Q: What is the target, and where does the binder sit on it?

A: It is an HPF/RaiA family ribosome-associated protein from an Acidobacteriota bacterium, possibly just one domain of it. The site is a largely nonpolar patch of strand and loop, flanked by arginines. All structures and binding effects here are inferred by computation, not observed.

Q: Here is the target sequence: MGVSIELQNLGDAQLCREITAQVEHALSDRRGAWRVSIAASRASENWEMRIEGPHGFERSYSLAGSAGEHQPEAIRRLIAQLVPPNRLP

And here is the starting design, a 70-residue minibinder: SPEKFAEAQKEMQKRGSPKLFQGDQAYEKYFMNMLANPEEASPEEVIEFLQGLGMKEDDAKLMLKLALSQ

Computed backbone of the complex, before any changes:
């Protein structure tokens, strides 16, 4: 399983560890290599998330703190909604 | 090919299948890349993706058959 995660200055280290664990959990049953980056933006309170996967899959999503989308479990659910459905053979 | 994909989409709509991507360009690109690289994406992987979007198995198999040129 290939999940690569990059987090850019999102807050304290405990929050980053929780987000990392949730992202890995969201992608653990998917085929292929996945990359997720989340970066804080100085221009707004939104964090910018980018998801890359097999077959050139690429998606960006703006995580709004006011909508609770900075919570680790919310990020997990969003990733599950944003990536292609796939099942093991 | 894009033309075969468009023809397959029209046939699926006649059969009452749901509109697959509903304007989701990331899913459409993903599907087209799998079709363009059959050595990297098996027919089973394509069918499973289509079923995950809500297609019945028989419709997914037909969609794949129609989208591929031989």

The best design so far serves as the baseline, and mutations always belong to the binder. We begin with D24S, Y27N and E48M. D24 and E48 form salt bridges with target R59 and R31, respectively. Y27 lies against target F57, V83 and P84 and hydrogen-bonds to the V83 backbone. Can this variant out-bind the baseline?

A: No, it is predicted to fall far short, with no reliable binding position. Losing two acids and an aromatic ring probably strips away both charge pairing and packing.

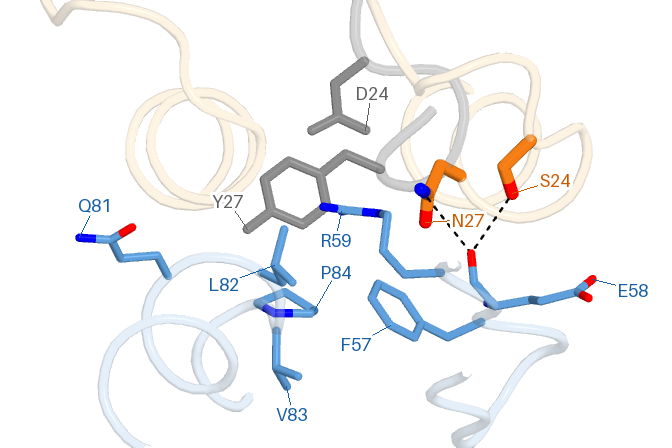
Y27N and D24S near target F57, R59, V83 and P84, with old side chains gray, new ones orange and target residues blue. In every panel, a dashed line is a polar contact in that particular model; the description keeps to bonds found in a majority of the models.

Q: The next round combines D24E, E48A, F49I and L53I. Both salt-bridging acids change again, along with F49, which rests on target P84 and P85, and L53, which meets P85. Would that be a gain or a loss?

A: A large predicted loss, without a trustworthy placement. Alanine cannot pair with arginine, and branched isoleucines may fit the prolines poorly.

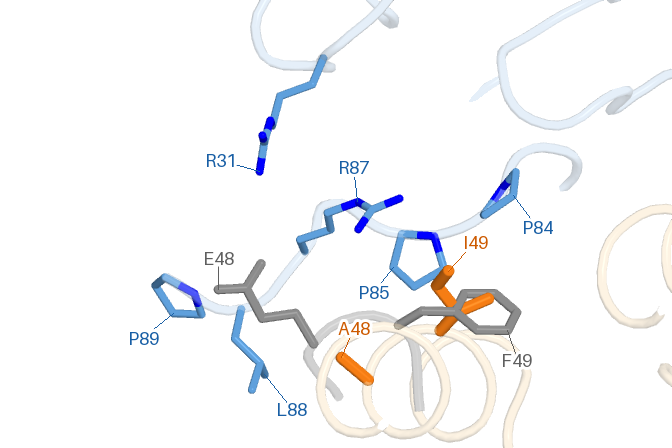
F49I and E48A near target R31, P84 and P85.

Q: Are E48N, F49Y and L53A, at those same contacts with target R31, P84 and P85, expected to increase affinity?

A: No; a large decrease is expected, and the docking is uncertain. The missing charge, added hydroxyl or shortened side chain could each contribute.

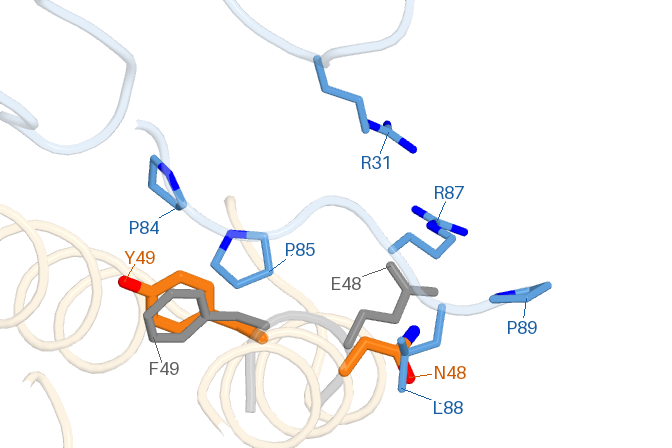
F49Y and E48N beside target R31, P84 and P85.

Q: Now take Y27W, E45Y, F49M and G52M. Y27 and F49 share target P84, E45 salt-bridges to target R31 and hydrogen-bonds to target H55, and G52 grazes target P85. Can this version beat the baseline?

A: No, it is predicted to bind less well. No dependable arrangement emerges, so crowding by the larger residues is only a possibility.

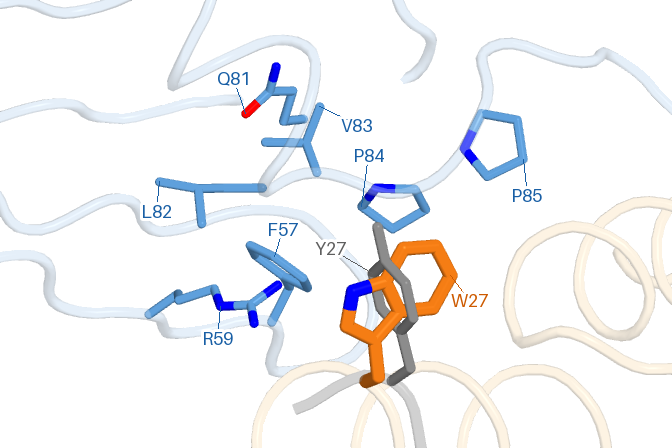
Y27W near target F57, V83 and P84.

Q: Would E45R alone, replacing that partner of target R31 and H55, be a gain or a loss?

A: A large computed loss, with no settled position on the target. A positive side chain facing target R31 likely turns attraction into repulsion.

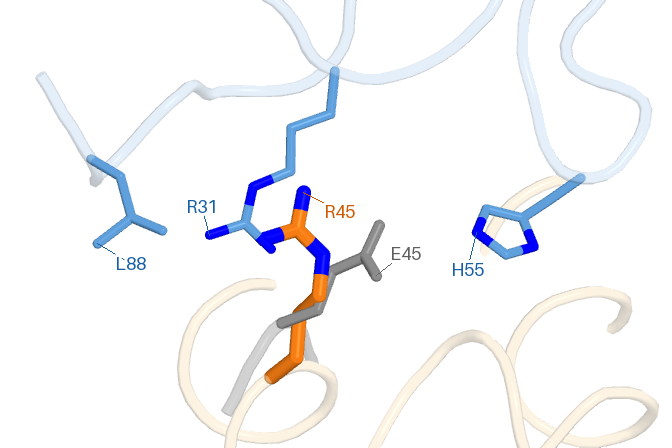
E45R with target R31, H55 and L88.

Q: Next come K29L, Y30W and N33Q in the second helix. K29 brushes target G56, Y30 sits against target H55, F57 and P84, and N33 touches H55 and hydrogen-bonds to its backbone. Is affinity expected to rise?

A: No; a steep fall is expected, and the new contacts are unresolved. Tryptophan may be too bulky here, and the longer glutamine may misplace the hydrogen bond.

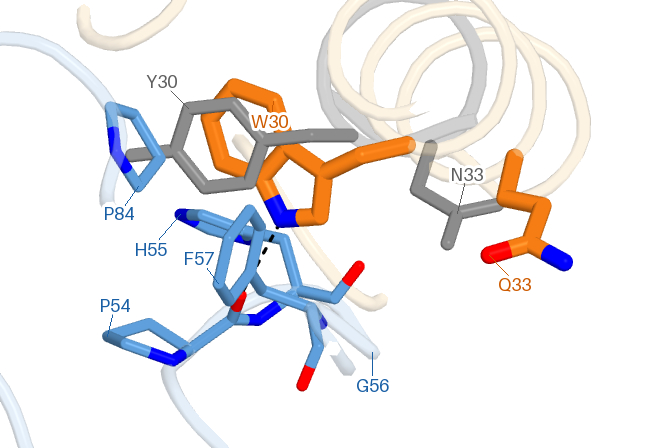
Y30W and N33Q near target H55, G56, F57 and P84.

Q: A6, in the first helix, has no consistent target contact. Can the A6S variant out-bind the baseline?

A: No, the prediction is about a tie. S6 makes no steady contact either, which may explain the indifference. Binder Y27 gains a hydrogen bond to the backbone of target Q81, without evident benefit. The starting design remains the baseline.

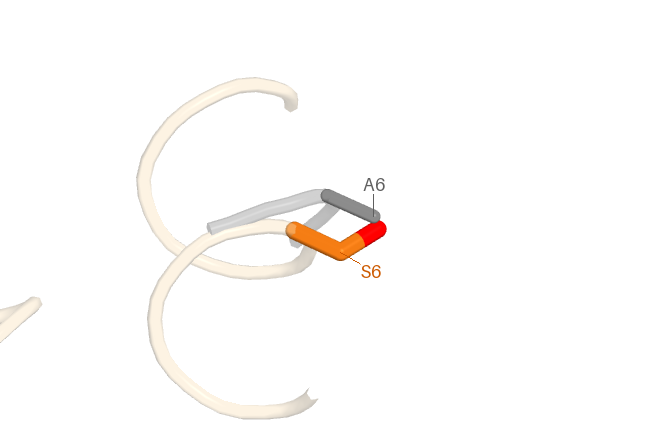
A6S, with no target residue close enough to show.

Q: Y27G, Y30R and F49Y alter three rings that all touch target P84. Gain or loss?

A: A heavy predicted loss, with no convincing complex. Removing two of the rings probably takes away much of the cover over target F57 and P84.

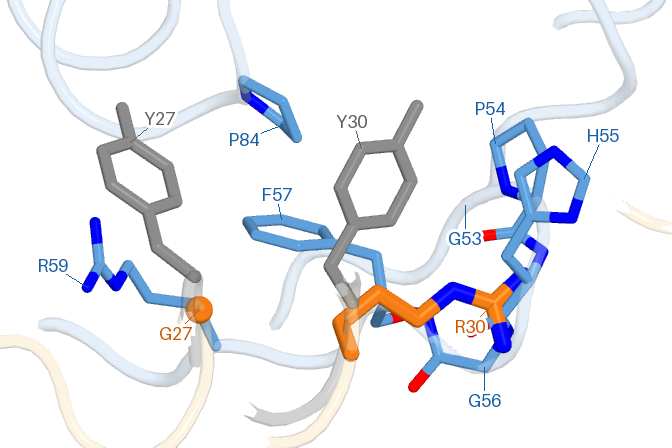
Y30R and Y27G, overlaid on the baseline pose, near target H55, F57 and P84.

Q: What about Y30W, E45Y and G52Y? Y30 contacts target H55, F57 and P84, E45 pairs with target R31, and G52 skims target P85. Is tighter binding expected?

A: No; weaker binding is expected, and the placement is unreliable. Extra aromatic bulk may be a poor trade for the original fit and salt bridge.

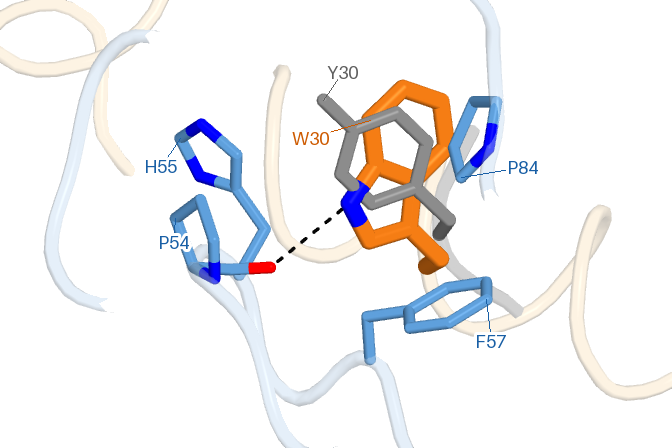
Y30W with target P54, H55, F57 and P84.

Q: E45P, E48D and F49I change both acids facing target R31 and a ring on target P84 and P85. Can they outdo the baseline?

A: No, predicted binding falls far short, with no clear docking. Proline may disturb the third helix, while aspartate has less reach and isoleucine lacks a flat face.

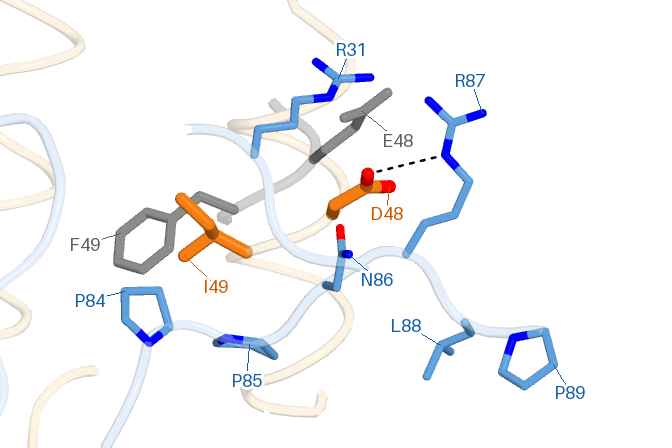
E48D and F49I near target R31, P84 and P85.

Q: Consider K4E, A26E, Y27F and S42D. K4 and S42 are loop residues without steady contacts, A26 touches target F57, and Y27 has its packing and its hydrogen bond to target V83. Gain or loss?

A: A predicted gain, and all four mutations enter the baseline. E26 lies against target R59, D42 salt-bridges to target R31, and E4 has no regular partner. F27 gives up the hydrogen bond but contacts target F57, L82, V83, P84 and P85. Acids near arginines and a nonpolar ring on a nonpolar patch plausibly help, though no single mutation can be credited.

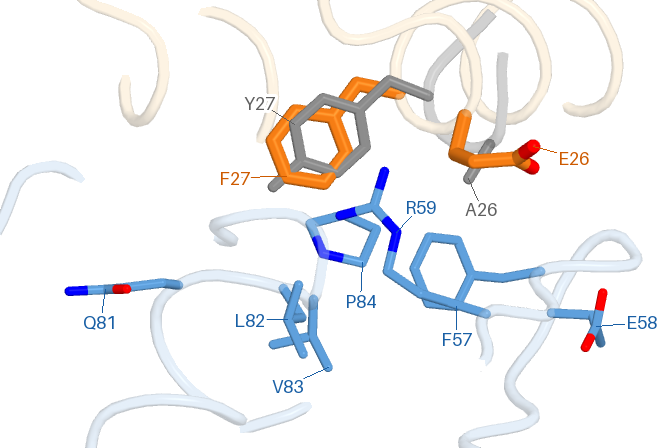
Y27F and A26E near target F57, R59, L82, V83 and P84.

Q: Binder M55 sits in a loop with no stable target contact. Is M55K expected to increase affinity?

A: Yes, an increase is expected, and it is carried forward. K55 has no stable contact either, but the interface shifts. Binder Y30 gains target P54, and binder F31 gains target P84 and P85. Meanwhile binder F27 leaves target F57, binder F49 leaves target P84, and binder E45 loses its hydrogen bond to target H55. The benefit may be indirect, through altered helix packing.

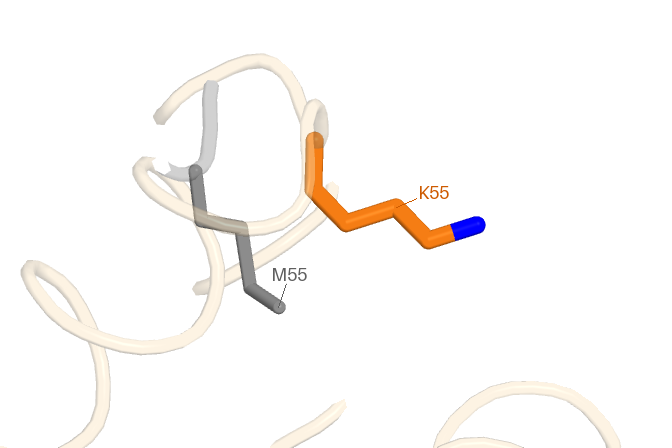
M55K, with the earlier binder overlaid on the new pose and no target residue close enough to show.

Q: S1M, R15K and Q51E all change residues with no lasting target contact. Can this variant out-bind the updated baseline?

A: Yes, it is predicted to, and all three are kept. The new residues make no lasting contact either, so the interface does not explain the gain.

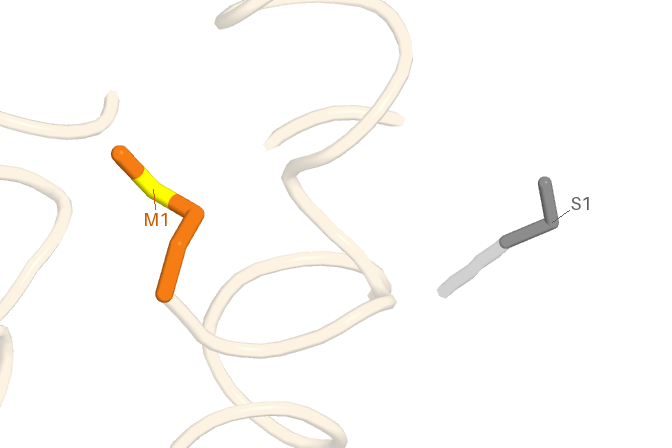
S1M, with the earlier binder overlaid on the new pose and no target residue in range.

Q: K19, in a loop, only just reaches target P89. Would K19L be a gain or a loss?

A: A large predicted loss, leaving no credible placement. So faint a contact hardly accounts for that; perhaps leucine changes how the loop sits.

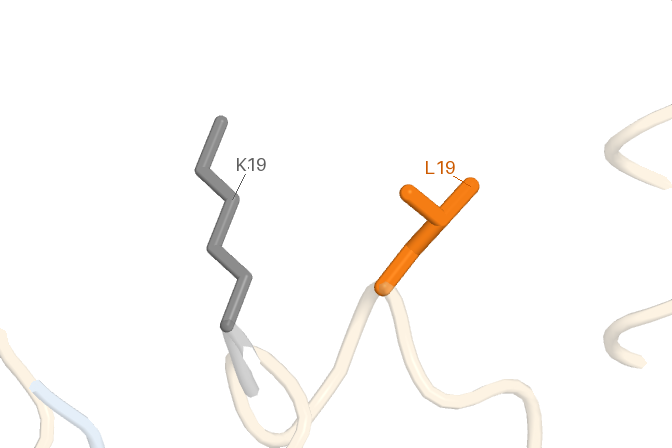
K19L overlaid on the baseline pose, with no target residue in range.

Q: K19P changes that same residue, joined by E44K and L53A. In this baseline, E44 salt-bridges to target R31 and L53 leans on target L88. Is higher affinity expected?

A: No; much lower affinity is expected, with the binding position undetermined. Charge reversal near target R31 and reduced packing are plausible causes, as is losing K19 again.

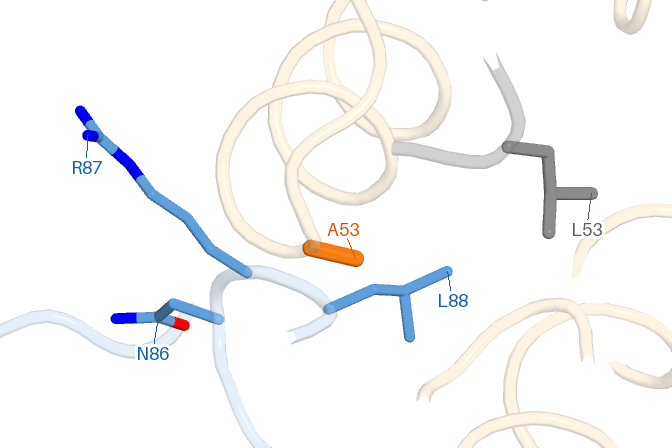
L53A, overlaid on the baseline pose, near target N86, R87 and L88.

Q: Next are A6S, F27L, D42T and G52D. A6 has no steady partner, F27 covers target L82 through P85, D42 lies against target R31, and G52 grazes target L88. Can they surpass the baseline?

A: No, they fall far short in the prediction, with no reliable contacts to read. A6S was neutral earlier, so suspicion falls on the lost ring, the lost acid or the new charge beside a leucine.

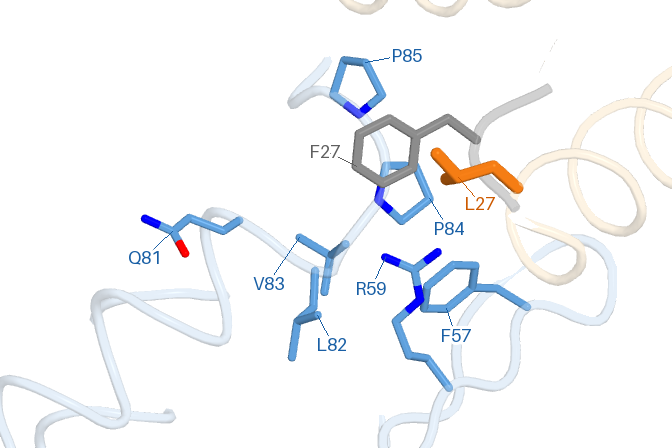
F27L near target L82, V83, P84 and P85.

Q: How about L20F, D42N and E48R? L20 nestles against target L88, while D42 touches target R31 and E48 salt-bridges to it. Gain or loss?

A: A large modelled loss, with uncertain docking. Neutralizing one acid and reversing another likely undermines the attraction to target R31, and phenylalanine may crowd target L88.

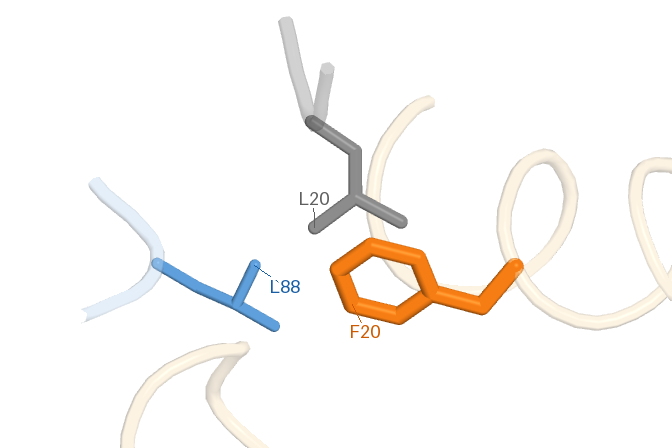
L20F, overlaid on the baseline pose, beside target L88.

Q: Take F31A, M34P, D42E and F49L. Binder F31 contacts target P84 and P85, M34 meets target H55, D42 meets target R31, and F49 meets target L88. Is an increase in affinity expected?

A: No; a large decrease is expected, and no firm pose emerges. Removing two rings and putting proline in the second helix could damage both interface and fold.

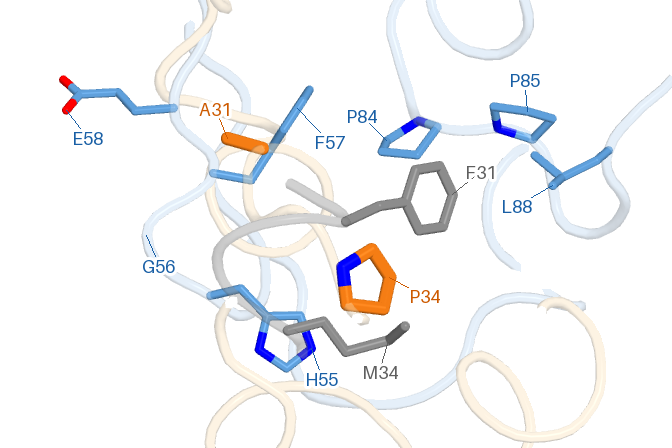
F31A and M34P, overlaid on the baseline pose, near target H55, P84 and P85.

Q: Which design comes out best overall?

A: The one carrying S1M, K4E, R15K, A26E, Y27F, S42D, Q51E and M55K. It is predicted to bind far better than the start, with a confidently modelled interface.

Its sequence is: MPEEFAEAQKEMQKKGSPKLFQGDQEFEKYFMNMLANPEEADPEEVIEFLEGLGKKEDDAKLMLKLALSQ

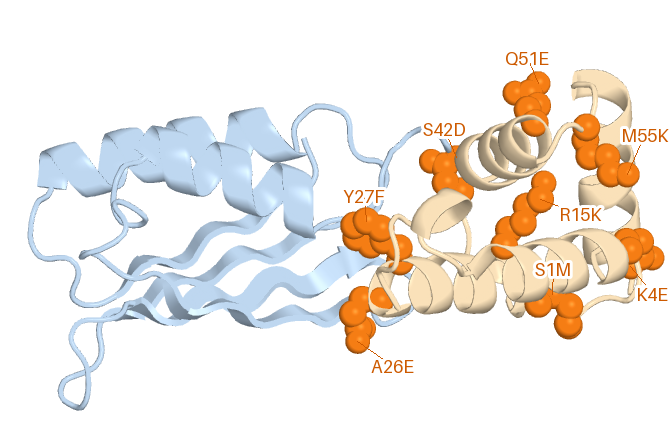
The whole final complex, with the target pale blue, the binder pale orange and side chains that differ from the start as orange spheres.

Q: So what does this target want from a binder?

A: The predictions favor an aromatic center on the binder's second helix: F27 over target L82 through P85, F31 on target P84 and P85, and Y30 against target P54, H55, F57 and P84. Binder N33 offers an amide to the backbone of target H55, with M34 packed alongside. The binder's nonpolar L20, F49 and L53 gather around target L88.

At the edges they favor acids, with binder D24 and E26 by target R59, and binder D42, E44, E45 and E48 around target R31. They also prefer lysine to leucine at binder position 19 and to methionine at 55, despite little or no direct contact.

They disfavor positive charge facing target R31, most directly in E45R. Shrinking the central rings, enlarging them to tryptophan and putting proline in the contacting helices also look unfavorable, though those changes appear only in rounds with several mutations, so their individual costs remain uncertain.